The target is a cupin domain-containing protein from Actinomycetes.

Target sequence: MDLGVWEMTEGGMYDTEADEVFVVLSGRATVQFLSPGGSVESVQELGPHTLMRLTAGTRTRWDVTQTLRKIYLTAPGG

Starting nanobody, numbered sequentially along its chain: EVQLVESGGGLVQAGGSLRLSCAASGFTFSDHTMYWYRQAPGKEREWVAAISDEGKTFYADSVKGRFTISRDNSKNTVYLQMNSLKPEDTAVYYCNVGLPVDPERFNSYWGQGTQVTVSS

In silico complex, binder last:
């Protein structure tokens, strides 16, 4: 188990996720969950106290509107 | 040059309706998800709705059932139909698009915003 704090200032990025659980400490963002073909399948808003699970291999798009900090737990190797 | 220009805001009584428009230029409109955000005085900017390039729609919980996002690719325009407006919907509404600069990053582009004021 890897435990950490992740931070992203305002901006946008694409990512490919590992298996992860996180809780947001501060900030605001939205996350789009993308199909393998790049289509948007869902959009989730993130803010303080949001608890979320990410599945390995999922393509995501992060739009941060206020510097986001989260505590995360990831599986070994991920 | 990427430009997003919102319009259609105004003053409306609670329970009323407004339709916002965002005219887009400088990119291939039909290829991209379009977004509406809003920001009330003293608050953080919050996501409101999105419409994908394929026309799928997504809404924040606070507006589901009251707001409808749509797009007209022939006019490079995205719309937000706002019904059953409440005083808590008072905010500046922003149109937004993210355009890739490389496989892992994108730049966000914002309009100037249009004011919506809902009186009780």
């Amino acid at each position: 188990m890897d435990l950490g704090v992740w931070e992203m200032t305002e901006g946008g990025m694409y990512d490919t996720e590992a298996d992860e659980v996180f809780v947001v400490l501060s900030g605001r963002a939205t996350v789009q969950f993308l199909s393998p073909g790049g289509s948007v399948e869902s959009v989730q808003e993130l803010g303080p106290h949001t608890l979320m699970r990410l599945t390995a291999g999922t393509r995501t798009r992060w739009d941060v509107t206020q510097t986001l900090r989260k505590i995360y737990l990831t599986a070994p190797g991920g | 040059e990427v430009q997003l220009v919102e319009s259609g805001g105004g003053l409306v009584q609670a329970g009323g309706s407004l339709r916002l428009s965002c005219a887009a230029s400088g990119f291939t409109f039909s290829d991209h998800t379009m977004y509406w955000y809003r920001q009330a005085p003293g608050k953080e900017r919050e996501w409101v709705a999105a419409i994908s390039d394929e026309g799928k729609t997504f809404y924040a919980d606070s507006v589901k059932g009251r707001f409808t996002i749509s797009r007209d690719n022939s006019k490079n325009t995205v719309y937000l139909q706002m019904n059953s407006l409440k005083p808590e919907d008072t905010a500046v509404y922003y149109c937004n698009v993210g355009l890739p600069v490389d496989p892992e990053r994108f730049n966000s582009y914002w309009g100037q915003g249009t004011q919506v004021t809902v009186s009780s």

All structures and changes in binding described here were computed, and none was measured.

The first mutant combined F to N at position 58 in CDR2 with P to Y at position 103 in CDR3. Predicted binding was much weaker, and the starting design remained the parent. The binder's F58 had lain across target V40, E41, S42 and V43, while P103 only grazed target Y14 and R59. The mutant could not be placed reliably, and neither substitution could be blamed alone.

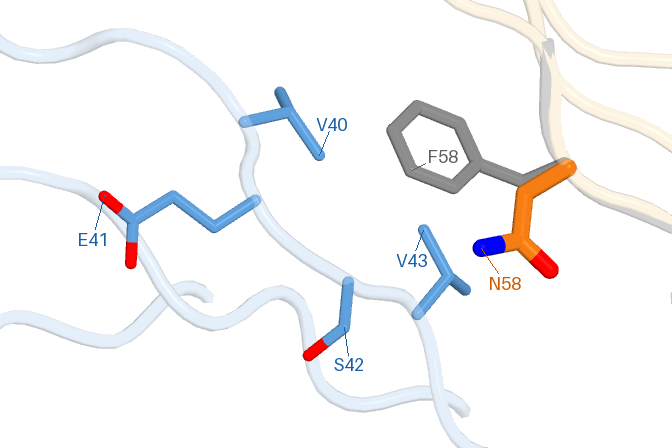
F to N at position 58 beside target V40 to V43, overlaid on the parent's pose, with the old side chain gray, the new one orange and the target blue. The close-ups each come from a single predicted structure, whose polar contacts are dashed; only those that persist from model to model count as bonds in the text.

T to V at position 33, in CDR1, ranked higher and was carried forward. Both side chains only brushed target Q32 and V40, but the backbone of binder G98 gained a hydrogen bond to target R61. Exchanging a hydroxyl for a methyl may have suited the nonpolar V40, though the local contacts did not explain the gain.

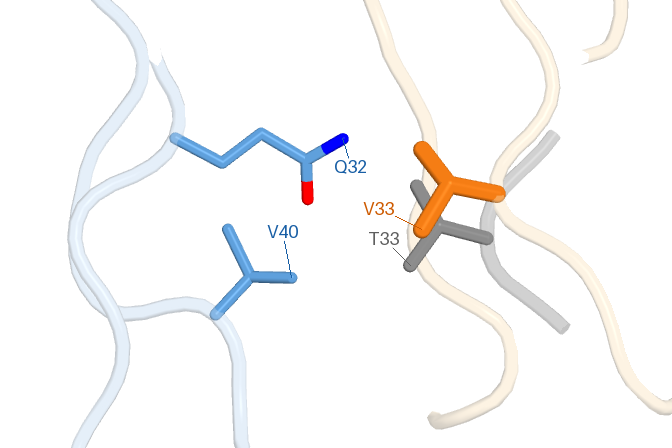
T to V at position 33, with target Q32 and V40.

S to F at position 52 in CDR2, together with G to D at position 98 in CDR3, was predicted to be very damaging. In the parent, S52 sat lightly against target V40, and G98 bonded to target R61 through its backbone. No dependable complex emerged, and either larger side chain could have been responsible.

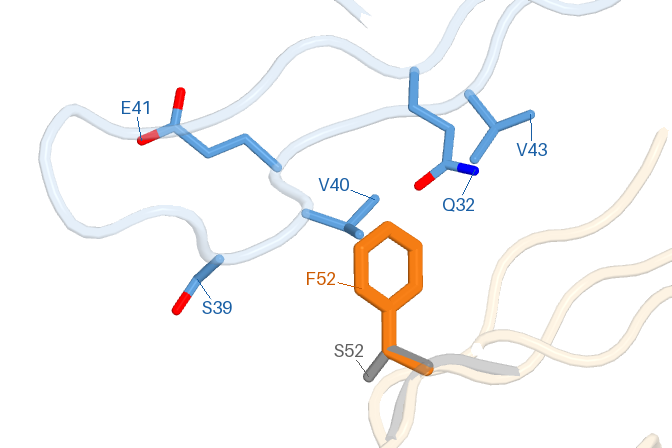
S to F at position 52, overlaid on the parent's pose near target S39, V40 and E41.

D to I at position 31 in CDR1, with P to S at position 103, was predicted to be tolerated but was not kept. Neither residue at 31 had a stable target contact. S103 skimmed target Y14, as the proline had, and also R59. Both positions appeared peripheral.

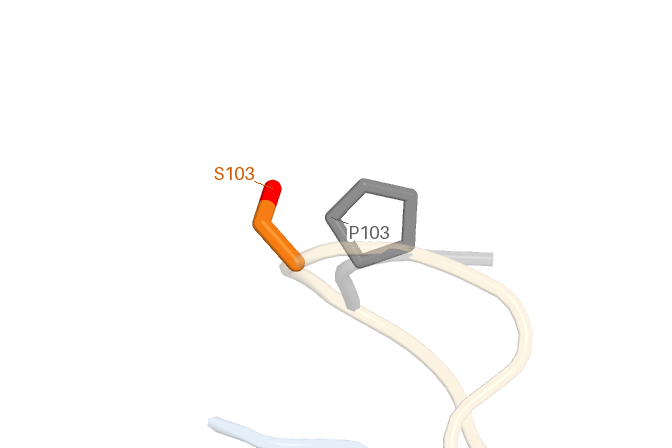
P to S at position 103, with no target residue close enough to draw.

F to Y at position 58 made the nanobody far less likely to bind, by the model. The parent's ring covered target V40 to V43, whereas the mutant had no reliable placement. The added hydroxyl was perhaps hard to accommodate on this partly nonpolar patch.

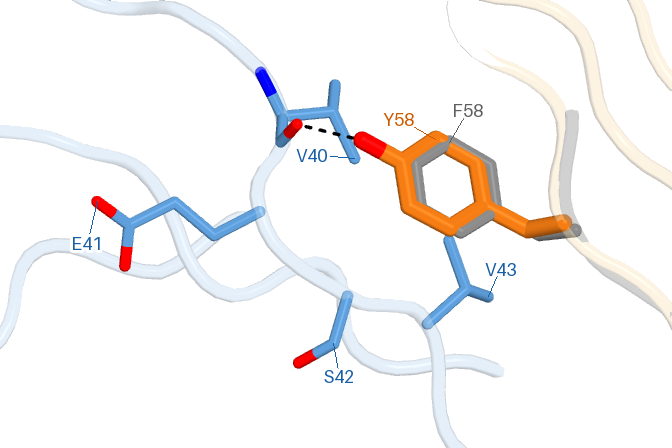
F to Y at position 58, with target V40 to V43.

The next mutant changed two CDR3 residues, F to N at position 106 and S to T at position 108, and ranked lower. F106 had made a backbone hydrogen bond with target G12 and contacted G12 to Y14 and R61 to D63; N106 merely grazed G11. T108 brushed target G11 and G12 and lacked the serine's hydrogen bond to D63. The backbone bonds from binder G98 to target R61 and binder E104 to target Y14 also vanished. New contacts from binder V33 to Q32 and binder Y35 to D63 apparently did not compensate.

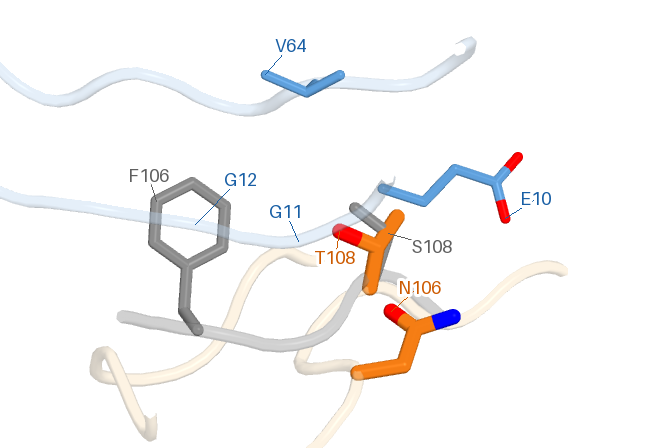
F to N at position 106 and S to T at position 108 near target E10, G11 and G12, with the parent overlaid on the new pose.

G to H at position 98 left predicted binding about the same and was not adopted. H98 kept the backbone bond to target R61 and leaned on D63. Binder Y35 gained contact with target T30, and binder K56 bonded to the target V40 backbone. However, binder E104 lost its bond to Y14, and F106 lost contact with target W62 and D63, so gains and losses may have cancelled.

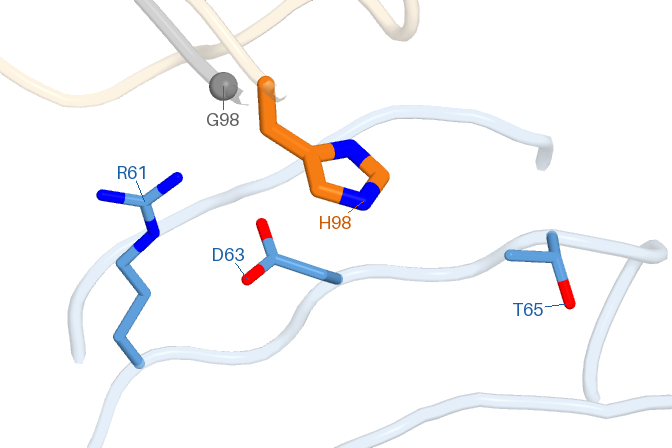
G to H at position 98, with target R61, D63 and T65.

With G to N at position 98, predicted binding was far weaker. Asparagine could in principle have kept the glycine's backbone bond to target R61, yet no trustworthy complex was obtained. Size alone was no explanation, since the larger histidine had been tolerated.

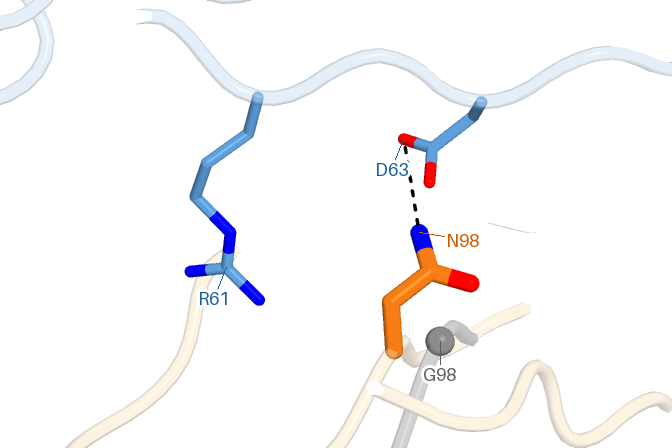
G to N at position 98, with target R61 and D63.

S to E at position 52 ranked far below the parent. The serine had just reached target V40, and the mutant's binding mode was unresolved. A longer, charged side chain may have fitted poorly beside this valine and the acidic E41.

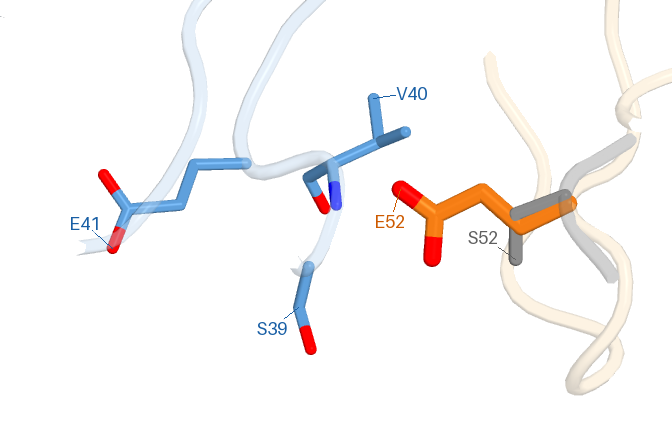
S to E at position 52, overlaid on the parent's pose near target S39, V40 and E41.

F to L at position 58 was predicted to be highly damaging. Leucine kept the hydrophobic character but gave no dependable pose. Alongside the tyrosine result, this suggested that target V40 to V43 suited a flat, wholly nonpolar ring.

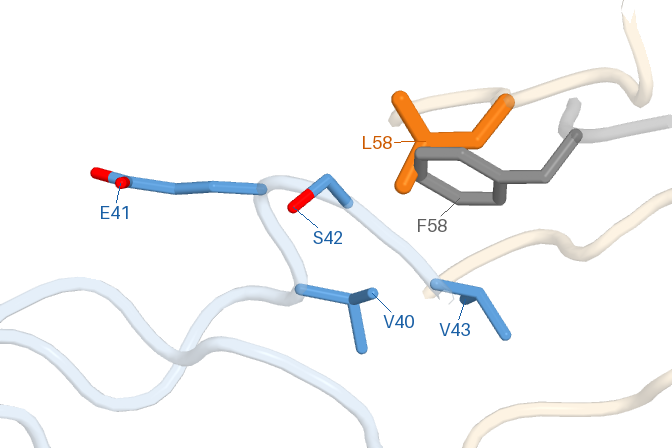
F to L at position 58, with target V40 to V43.

Y to I at position 35, in CDR1, weakened predicted binding. The tyrosine had hydrogen-bonded to target Q32, which the shorter, nonpolar isoleucine only brushed. Binder S108 also lost its bond to target D63. Reach and a polar tip both seemed useful here.

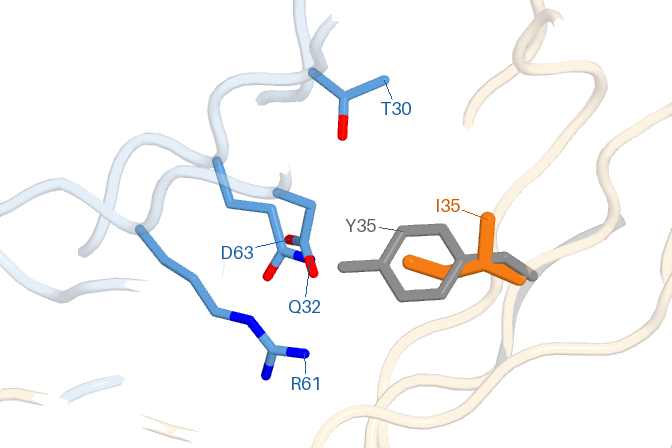
Y to I at position 35, with target T30, Q32, R61 and D63.

The mutant with G to R at position 98 was much less likely to bind, by the model. It could not be placed with confidence, leaving the fate of the backbone bond to target R61 unknown. Repulsion from R61 was conceivable, but would not have explained the result with neutral asparagine.

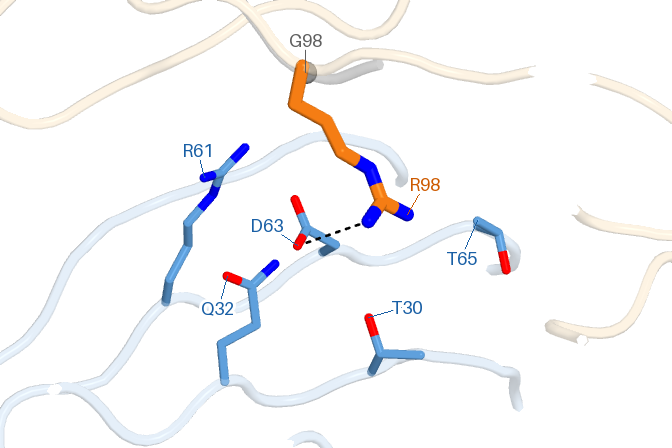
G to R at position 98, with target R61, D63 and nearby residues.

N to Y at position 96 and F to S at position 106, both in CDR3, gave much stronger predicted binding, and this mutant became the parent. N96 had scarcely reached target D63, whereas Y96 rested against it and hydrogen-bonded to it. S106 gave up most of the phenylalanine's contacts but stayed against target G12, kept that backbone bond and added a hydrogen bond to R61. Binder S108 lost its bond to D63, and binder E46 no longer sat close to the like-charged target E45. Better polar pairing plausibly helped, but neither substitution was tested alone.

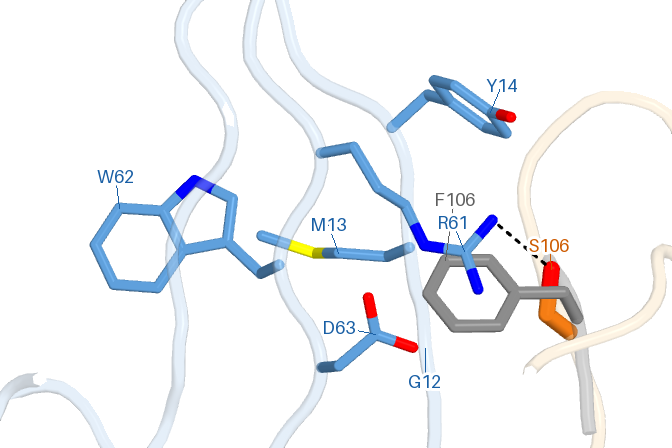
F to S at position 106, with target G12 to Y14 and R61 to D63.

G to H at position 98, combined with S to F at position 106, ranked far lower. G98 had only light contact with target R61 and D63 in this parent; H98 pressed against G12 and D63 and bonded to R61 through its backbone. F106 covered target G12 to Y14 and R61 but lost the serine's hydrogen bonds, and binder E104 lost its backbone bond to Y14. Crowding may have disturbed the loop's pairing with that target strand.

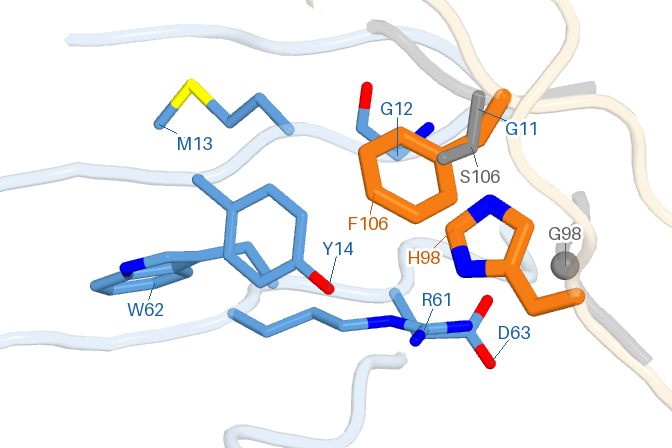
S to F at position 106 and G to H at position 98, with target G11 to Y14 and R61 to D63.

Y to N at position 96, with G to H at position 98, sharply weakened predicted binding. N96 made no lasting target contact. H98 lay against target D63 and binder S106 gained a hydrogen bond to it, but these apparently could not replace the tyrosine's interaction. A penalty from histidine in this parent also remained possible.

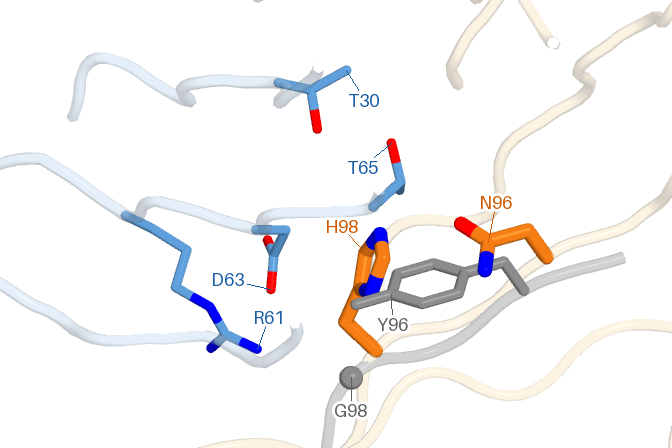
G to H at position 98 and Y to N at position 96, with target T30, R61, D63 and T65.

F to Y at position 58, paired with S to G at position 108, was predicted to be severely damaging. Y58 still covered target V40 to V43, G108 lost only slight contact with target E10 and G11, and binder V33 settled against Q32. These contacts did not account for the drop, although it agreed with the earlier result for Y58 alone.

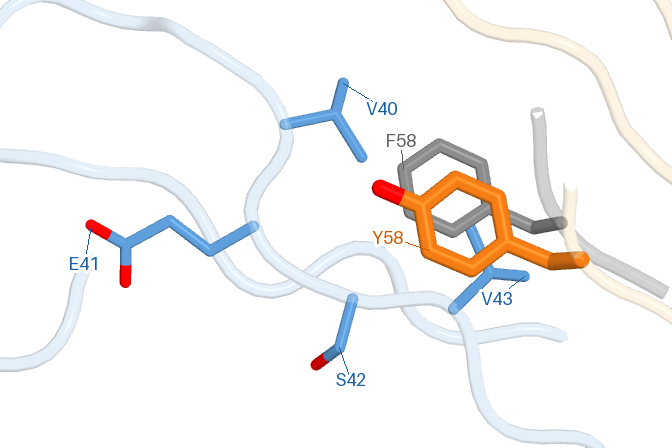
F to Y at position 58, with target V40 to V43.

L to A at position 99 in CDR3, with S to F at position 106, ranked about level with the parent, which was retained. A99 grazed target R61 as the leucine had, and binder V33 gained contact with Q32. F106 lay against R61 in place of the serine's hydrogen bond and preserved the backbone bond to target G12. Serine thus seemed dispensable here, hinting that Y96 had supplied much of the earlier gain.

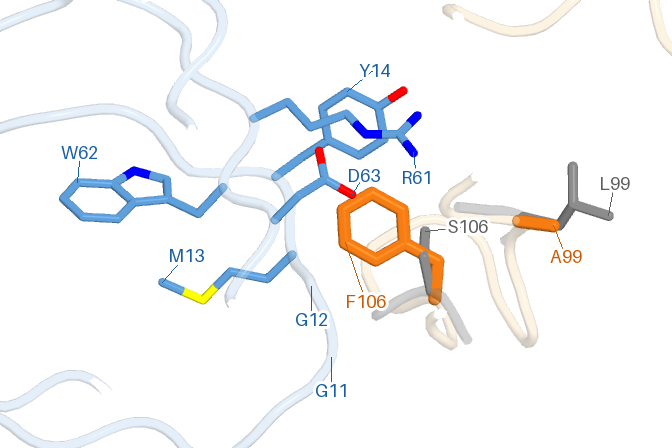
S to F at position 106 and L to A at position 99, with target G11 to Y14 and R61 to D63.

S to A at position 52, with Y to D at position 96, made binding far less likely, by the model. S52 had rested on target V40 and Y96 had bonded to target D63, but the mutant yielded no credible placement. Repulsion between the aspartates was plausible, though the alanine's share was unknown.

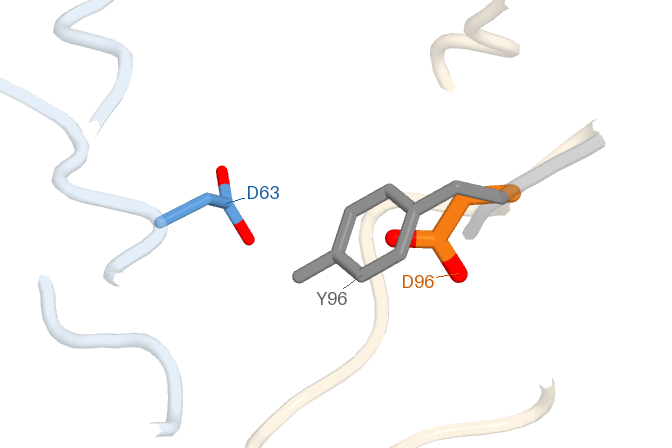
Y to D at position 96, overlaid on the parent's pose beside target D63.

The best design carried T to V at position 33, N to Y at position 96 and F to S at position 106. It ranked far above the start, with moderate confidence in its predicted interface.

Final sequence: EVQLVESGGGLVQAGGSLRLSCAASGFTFSDHVMYWYRQAPGKEREWVAAISDEGKTFYADSVKGRFTISRDNSKNTVYLQMNSLKPEDTAVYYCYVGLPVDPERSNSYWGQGTQVTVSS

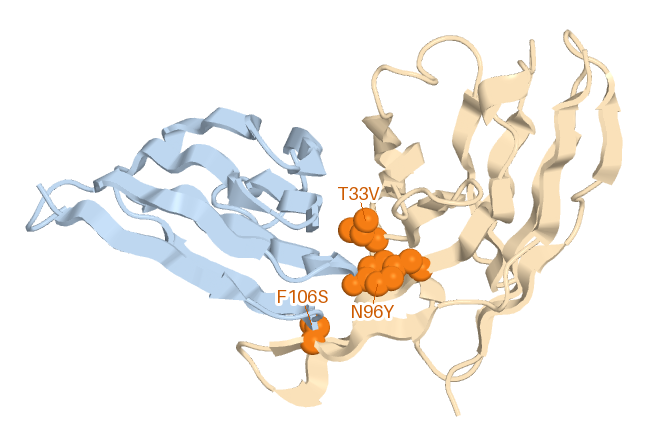
The final complex, with the target pale blue, the binder pale orange and side chains differing from the start as orange spheres.

The predictions favored a binder that met this target's exposed strands with aromatic side chains: phenylalanine at 58 over target V40 to V43, tyrosine at 35 bonding to Q32 and D63, and tyrosine at 96 against D63. They also favored valine over threonine at 33. Binder E104 and S106 paired through their backbones with target Y14 and G12, and either serine or phenylalanine could serve at 106 when that pairing survived. Framework residues, never varied, completed the modelled interface: binder Y37 at target T30 and T65, E44 in a salt bridge with R28, W47 over T30, V43 and E45, and W110 at E10 and T65.

The predictions argued against replacing F58, even conservatively, or shortening Y35 to isoleucine. Glutamate at 52 was disfavored, as was aspartate at 96, though the latter appeared only in a double mutant. Serine at 52 and glycine at 98 were the safest choices, while binder positions 31, 99 and 103 appeared more forgiving.